# A minibinder against an archaeal Toprim domain-containing protein

The target was a Toprim domain-containing protein from Candidatus Bathyarchaeota archaeon.

Target sequence: MNLKRDREQAIAELSLLLREAEETVDTVLVEGARDVEALKSLGYRGQIEVISRHEAHTTLAEKVAERGGTVLILSDFDREGKRINREMLLLLESMGVRVEADMRRRIGRLMATLGTRAVEDLDNIAGI

Starting binder: QPRNLTPEQRRKRPEKRKVFKLMRKVYAVQRFLFNNGLATDEAMEAIRLALAAGEQQLKEIDA

Predicted structure:
């Protein structure tokens, strides 16, 4: 088993998915400001909304629904982040917003390969 | 200021998604080569060329 090559491929695949998100997703949701910086350091230049900046998730969902289009939810992949993902997914879909659940799952698998469930860690991984 | 997708960029999404999907499949092939001890220099060069072709297609879609 070549762990170095597995990590290099996971980083390349993650970068490709983030680049796809920049081109095909209208809004990415993250939990906090450090997650924003991690995505920017990986080259993502699209719209980002920060979940923790809102009193209620319904308020954020309404703002995002007003923009419309497709949303990628990138809350963390730990228990709390998965709960946030479920809540936001249901809210957004109830408002007619398309959510990219498959892209989130692919990112989560790659992050697991890289040994993290926290989005903010992505700026540190393998010196990207 | 974050970049918003223009109407033209949104119209090009289906074509771009196909190219991104192809490139993901190329990486799946690379993983198979690694996992099975088949990542010869020739196989890795073929992977590189396929990814480069994907990159060229993305540029042409935006042209």
């Amino acid at each position: 088993m070549n762990l170095k090559r597995d990590r290099e491929q996971a980083i390349a695949e993650l970068s490709l998915l983030l680049r796809e998100a920049e081109e095909t997703v209208d809004t990415v949701l993250v939990e906090g400001a450090r997650d924003v910086e991690a995505l920017k350091s990986l080259g993502y230049r699209g719209q980002i909304e920060v979940i923790s900046r809102h009193e209620a998730h319904t308020t954020l969902a309404e703002k995002v629904a007003e923009r419309g289009g497709t949303v990628l939810i990138l809350s963390d992949f730990d228990r709390e982040g998965k709960r946030i993902n479920r809540e936001m997914l249901l809210l957004l879909e109830s408002m007619g917003v398309r959510v990219e659940a498959d892209m989130r799952r692919r990112i989560g698998r790659l992050m697991a390969t890289l040994g993290t469930r926290a989005v903010e860690d992505l700026d540190n991984i393998a010196g990207i | 200021q974050p970049r918003n997708l223009t109407p033209e960029q949104r119209r090009k999404r289906p074509e771009k998604r196909k190219v991104f999907k192809l490139m993901r499949k190329v990486y799946a092939v690379q993983r198979f080569l690694f996992n099975n001890g088949l990542a010869t220099d020739e196989a890795m060069e073929a992977i590189r060329l396929a990814l480069a072709a994907g990159e060229q297609q993305l540029k042409e879609i935006d042209a």

Binding was never measured; every structure and effect described here came from computational prediction.

## The binder's helices and the target's helical face

The first step made the edit F34N in binder helix 1, where the phenylalanine rested on target R5. Predicted affinity fell. The asparagine hydrogen-bonded to target Q9, but the pose shifted and the binder's N-terminal loop lost contacts. A small amide was probably a poor substitute for a ring lying against arginine. The starting design remained the parent, the best design so far and the basis for further edits.

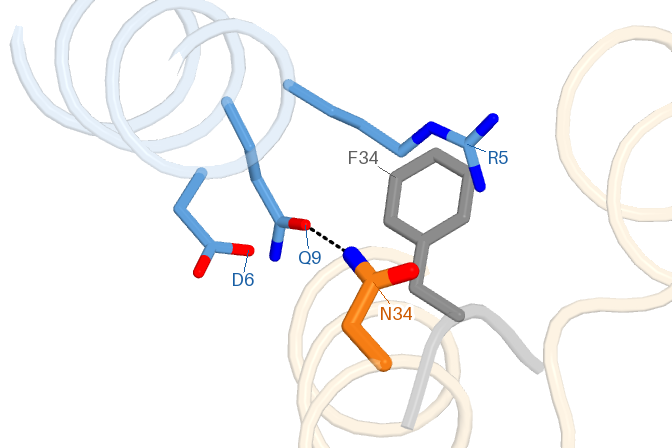
F34N near target R5, D6 and Q9, with the old side chain gray, the new one orange and target residues blue. In every panel, a dashed line is a polar contact in that particular model; the text goes by what most predictions agree on, which may be fewer bonds.

Y27F removed the hydroxyl from a helix 1 tyrosine that lay across target Q9, A12, E13 and L16. Computed binding was essentially unchanged, and the edit was not kept. Phenylalanine retained a backbone hydrogen bond to Q9 and all the packing except that on Q9, so the hydroxyl appeared dispensable.

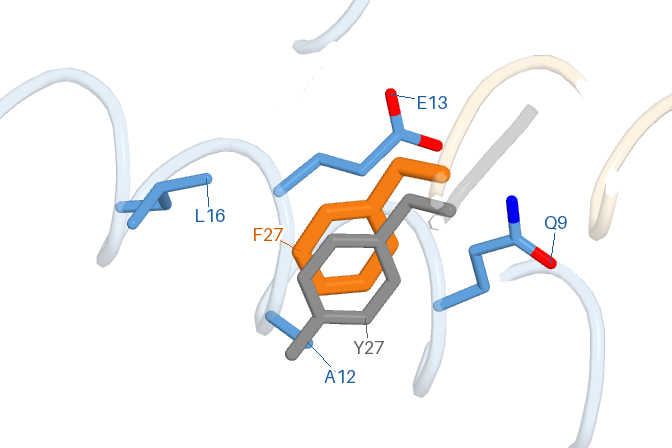
Y27F with target Q9, A12, E13 and L16.

K16I and R24V together replaced helix 1 residues that formed salt bridges with target E23 and E20, respectively. The pair was predicted to impair binding severely. The binder could no longer be placed with confidence. Hydrophobic side chains cannot pair with glutamates, a plausible cause, though neither edit was tested alone.

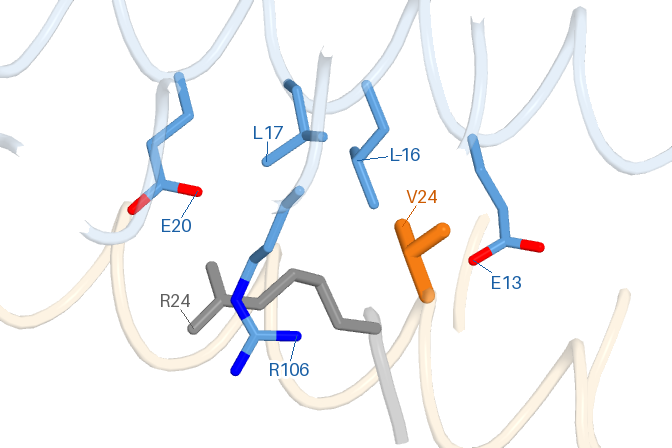
R24V laid onto the parent's pose, near target L16, E20 and R106.

In binder helix 2, L58E replaced a leucine that only grazed target R19. Computed binding went down. The glutamate formed a salt bridge with R19, but binder R17 lost its hydrogen bond to the target T24 backbone. An exposed ion pair may have been worth too little to offset such changes.

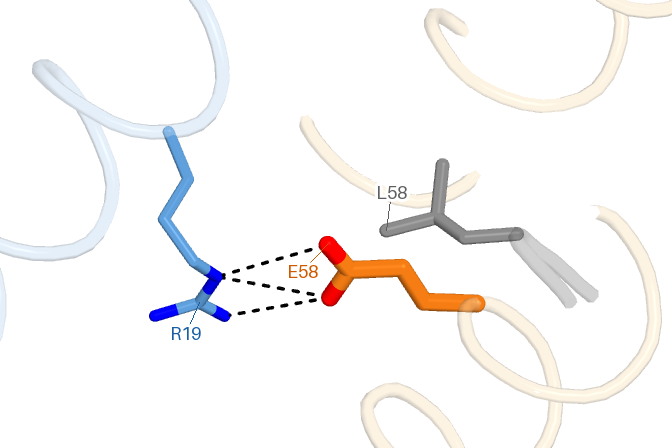
L58E beside target R19.

R31H altered a helix 1 arginine that lay against target Q9 and paired with target E13. The edit was computed to be unfavorable. Histidine made no salt bridge and scarcely reached Q9, and binder Y27 also stopped packing there. Poorer coverage of Q9 may have been the cost.

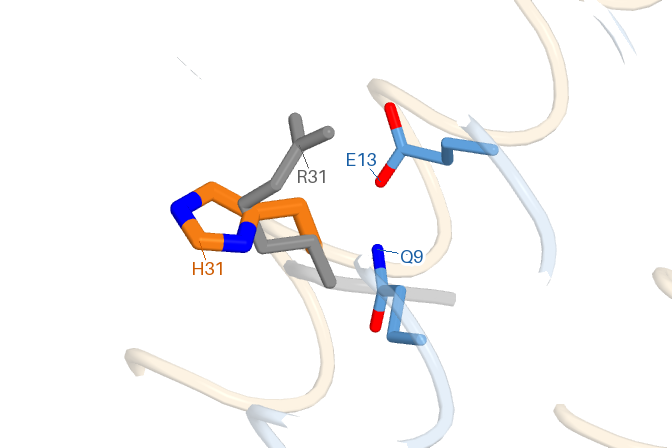
R31H with target Q9 and E13.

## The binder's N-terminal half and the target's acidic patch

R10Y changed the helix 1 arginine that paired with target D26. This variant was predicted to bind worse. Tyrosine found no stable partner, and binder P2 and R3 lost contacts, suggesting that the salt bridge helped hold this end of the binder in place.

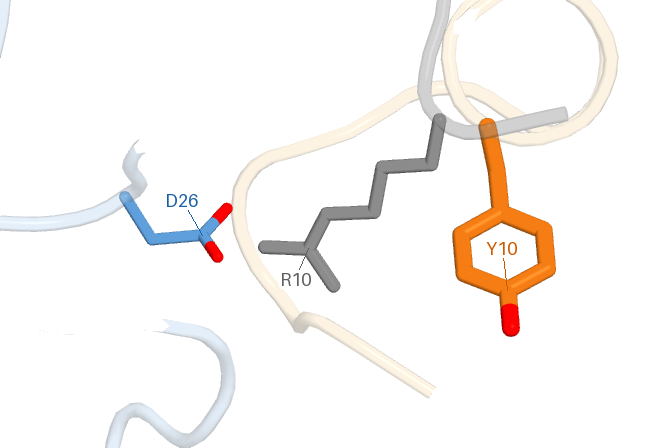
R10Y near target D26.

R17D reversed the charge of a helix 1 residue that packed on target T24 and hydrogen-bonded to its backbone, close to target R98. Predicted affinity fell sharply. The aspartate lost both interactions with T24 and sat near target E20. Shorter reach and repulsion between the acids probably both contributed.

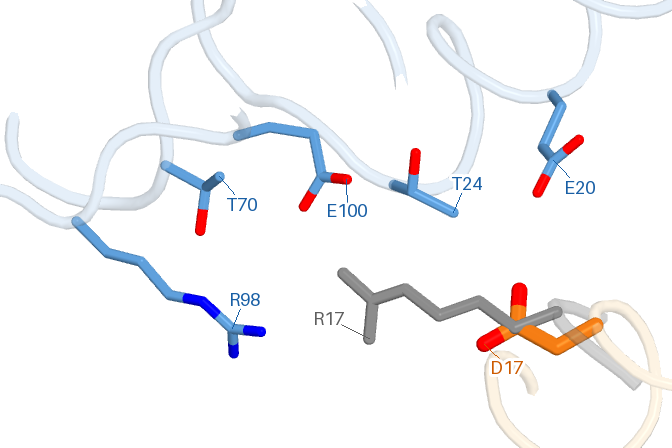
R17D among target E20, T24, R98 and E100.

R3E reversed a charge in the binder's N-terminal loop, where arginine paired with target E22 and E23 and made a backbone hydrogen bond with target R45. It was predicted to impair binding. The glutamate gave up these contacts and merely brushed target Q47, as might be expected of an acid facing an acidic patch.

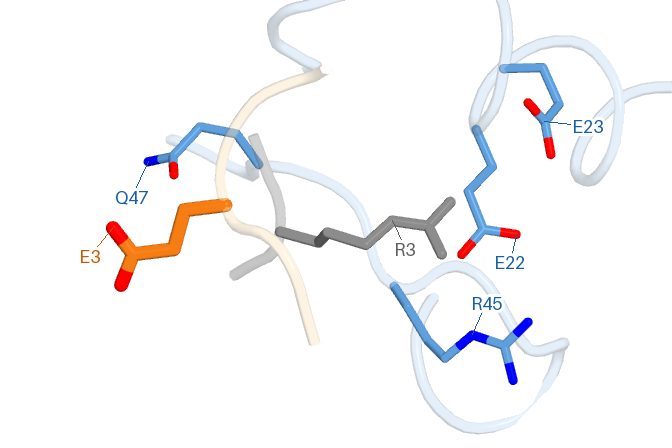
R3E with target E22, E23, R45 and Q47.

L22G removed a helix 1 side chain that had no lasting contact with the target. Predicted affinity rose, and the variant became the parent. Glycine made no contact either, so the interface did not explain the gain, and glycine ordinarily destabilizes helices.

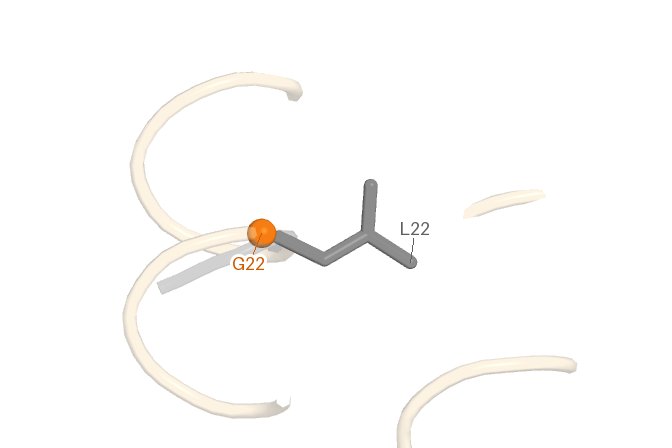
L22G, with no target residue close enough to be drawn.

The next step combined R3H and R17Q. In this parent, binder R3 contacted target E22 and R45, while binder R17 held target T24 and paired with target E100. Computed binding went down. Histidine lay against target Q47 instead, and glutamine kept only the packing on T24. Losing the salt bridges was a likely cause, but the edits' shares could not be separated.

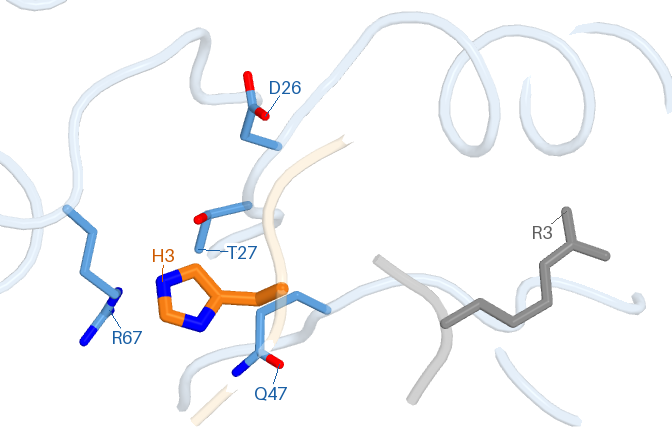
R3H near target D26, Q47 and R67, with the old binder laid onto the new pose.

L5R and A39D changed two loop residues: a leucine resting on target E23 and T24, and an alanine with no steady partner. The combination was computed to be favorable and became the parent. The binder's new R5 paired with target E22 and hydrogen-bonded to the backbone of target E22 and V25, while its D39 paired with the target's own R5. Each edit supplied a complementary charge, so either or both could have helped.

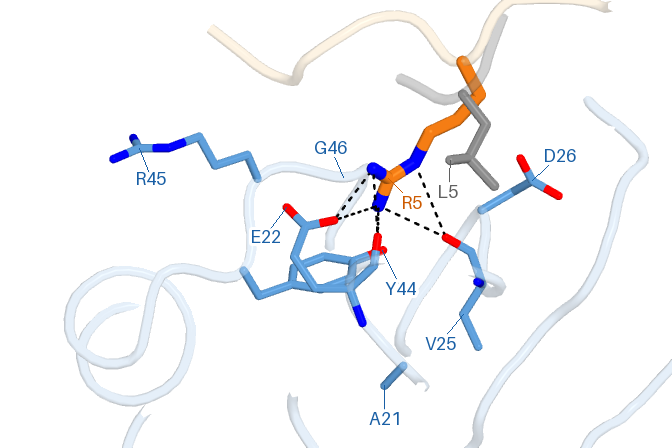
L5R near target E22, V25 and D26.

R13Y and N35Y came together in helix 1. The arginine had engaged target T24 and D26, whereas the asparagine had no consistent contact. The variant was predicted to bind worse. Binder Y13 hydrogen-bonded to target E20 and packed on target E20, E23 and T24, while binder Y35 remained unengaged. The lost D26 salt bridge may have outweighed the new contacts, although an effect of N35Y could not be excluded.

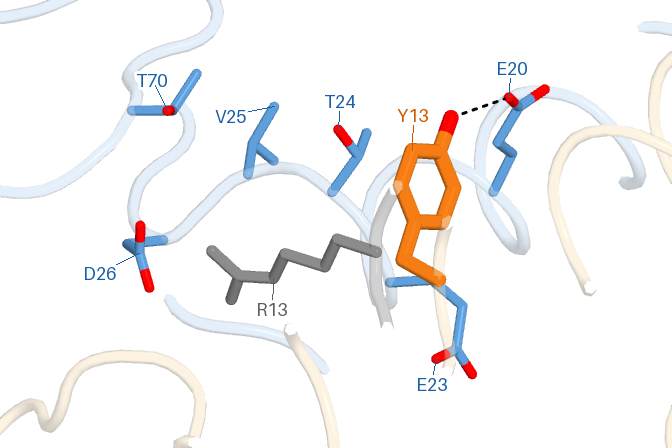
R13Y with target E20, E23, T24 and D26.

R17W and L58Y put aromatic rings in place of the arginine bound to target T24 and E100 and the leucine at the fringe of target R19. Computed binding went down steeply. No reliable pose emerged. Losing binder R17 was a plausible cause, given R17D, but L58Y was not tested separately.

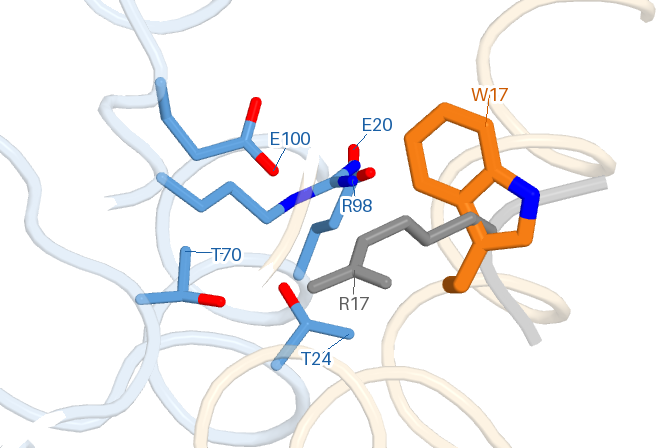
R17W laid onto the parent's pose, near target T24, R98 and E100.

## Along helix 1, between target D26 and R5

R24Y and Q30E replaced an arginine paired with target E20, near target R106, and a glutamine hydrogen-bonded to target Q9. Together they were computed to be strongly unfavorable. Tyrosine packed on target L16, L17, E20 and R106 and hydrogen-bonded to E20, but the glutamate hardly reached Q9, and binder D39 lost its salt bridge. The added packing apparently could not repay the lost polar contacts, whichever edit mattered more.

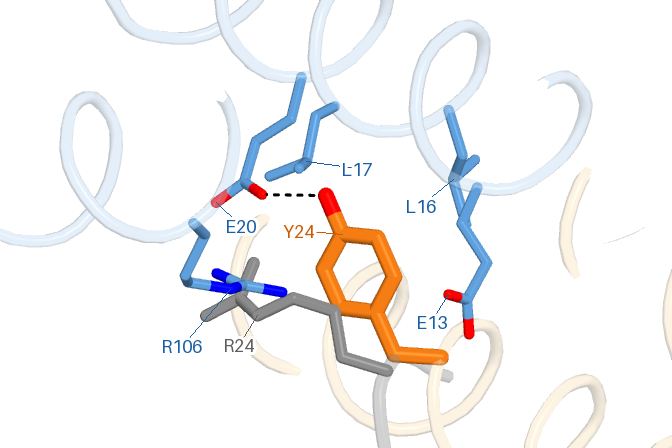
R24Y among target L16, L17, E20 and R106.

R10D placed an acid where the binder's arginine paired with target D26. Predicted affinity fell a long way. The aspartate made no stable contact, and although binder R5 took up a salt bridge with D26, that did not compensate. With R10Y, this suggested that removing the positive charge was costly and reversing it more so.

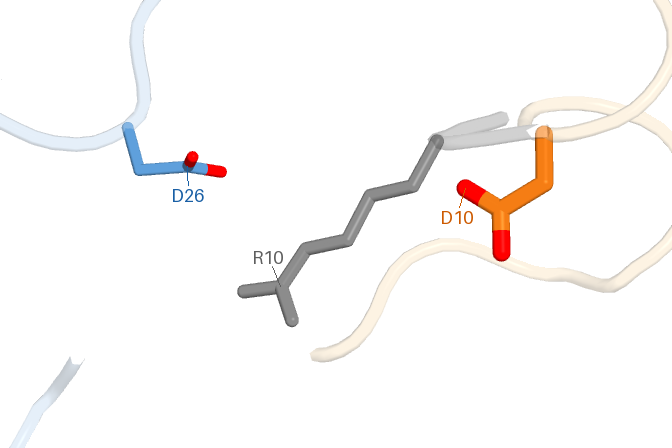
R10D near target D26.

Y27L put an aliphatic side chain in place of the tyrosine covering target Q9, A12, E13 and L16. It was predicted to improve binding and was carried forward. Leucine kept the backbone hydrogen bond to Q9 and packed on A12, E13 and L16. Binder R10 gained a hydrogen bond to the target R67 backbone and binder F34 reached Q9, while binder R3 and R5 lost contacts. Since phenylalanine had made the same local contacts without benefit, the smaller leucine may have let the helix seat better.

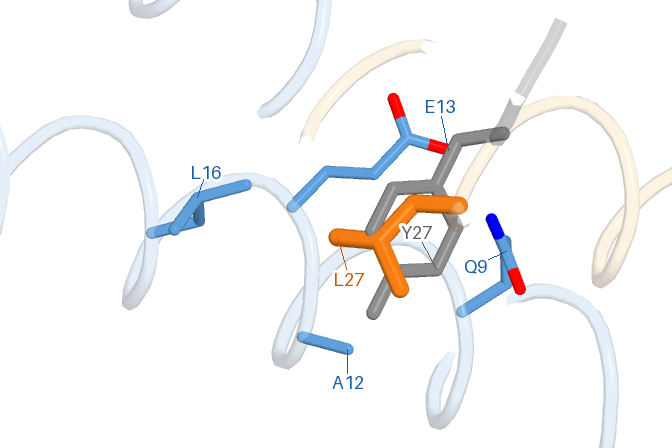
Y27L with target Q9, A12, E13 and L16.

F34Y added a hydroxyl to the ring that now lay on target R5, E8 and Q9. Predicted affinity stayed about level, and the parent was retained. Tyrosine still covered R5 and Q9, exchanging E8 for target M1. Alongside F34N, this suggested that the ring was what mattered.

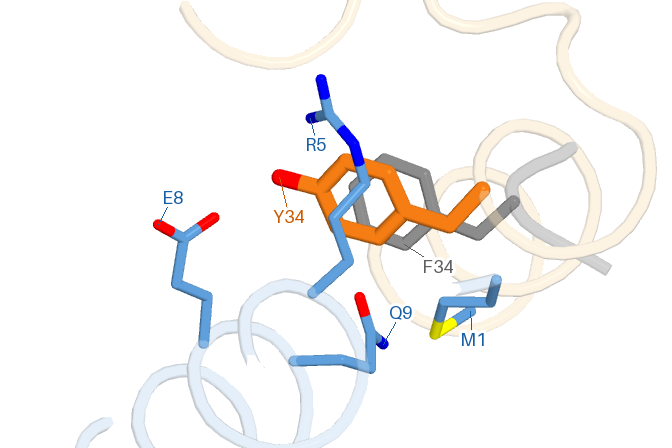
F34Y with target M1, R5, E8 and Q9.

R31L replaced the arginine that packed on target Q9 and paired with target E13. The edit was computed to be roughly neutral and was not adopted. Leucine lost the salt bridge but kept the packing that histidine had largely lost, implying that contact with Q9 counted for more than charge.

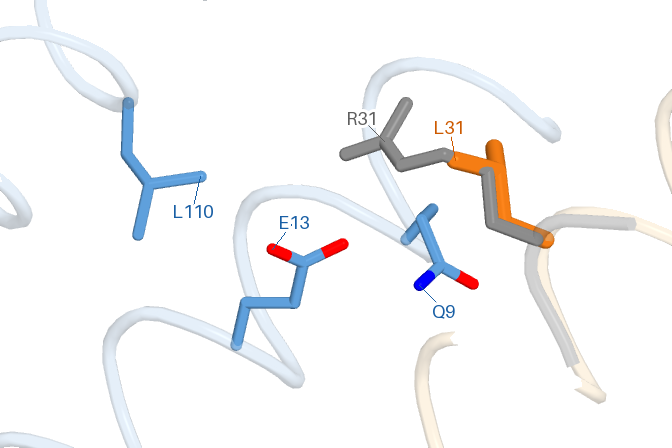
R31L near target Q9, E13 and L110.

F20H changed the helix 1 phenylalanine lying across target L16, R19, E20 and E23. The variant was predicted to bind far worse. Histidine packed only on R19 and E20, the pose shifted, and binder R10 lost its hold on target D26 and R67. The larger, nonpolar ring had probably anchored the helix.

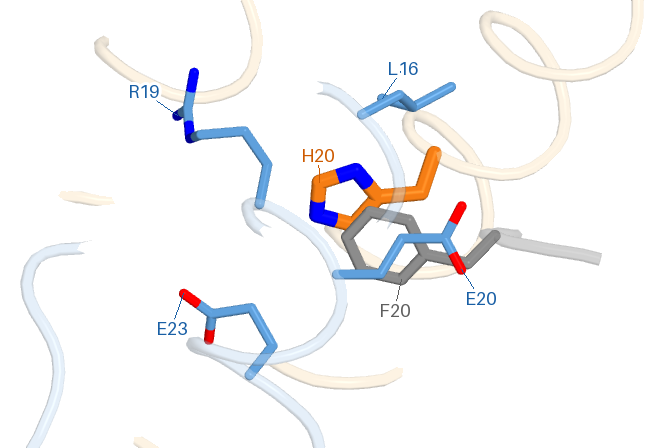
F20H with target L16, R19, E20 and E23.

## The interface as a whole

The best design carried L5R, L22G, Y27L and A39D. It had a confidently modelled interface and was predicted to bind far better than the starting design.

Final binder: QPRNRTPEQRRKRPEKRKVFKGMRKVLAVQRFLFNNGLDTDEAMEAIRLALAAGEQQLKEIDA

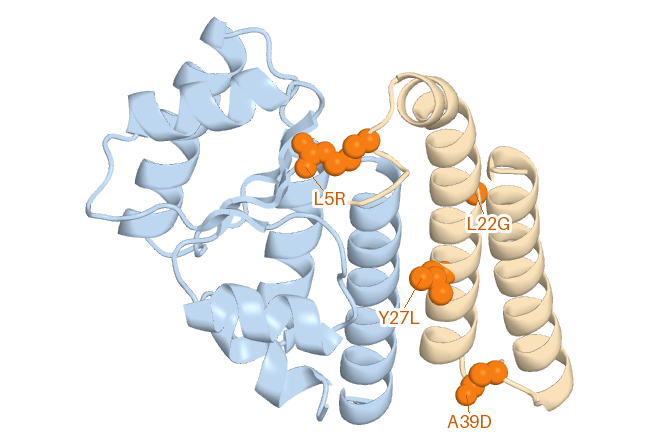
The final complex, with the target pale blue, the binder pale orange and side chains that differ from the start as orange spheres.

The predictions favored a helix with nonpolar side chains against the target's helical face: phenylalanine at binder position 20 over target L16 to E23, leucine at 27 over target A12, E13 and L16, and an aromatic ring at 34 on target R5. At position 31, either arginine or leucine served to cover target Q9.

Toward the target's acidic patch, they favored arginine at binder position 10 for target D26 and at 17 for target T24 and E100. Binder R13, K16 and R24, paired with target D26, E23 and E20, also appeared worth keeping, as did Q30 and the R5 and D39 combination, though this evidence came only from paired edits.

The predictions disfavored acids at binder positions 3, 10, 17 and 58, smaller polar residues at 20, 31 and 34, and aromatic rings in place of the arginines facing the acidic patch. New contacts were no guarantee of higher predicted affinity when they came at the expense of existing ones.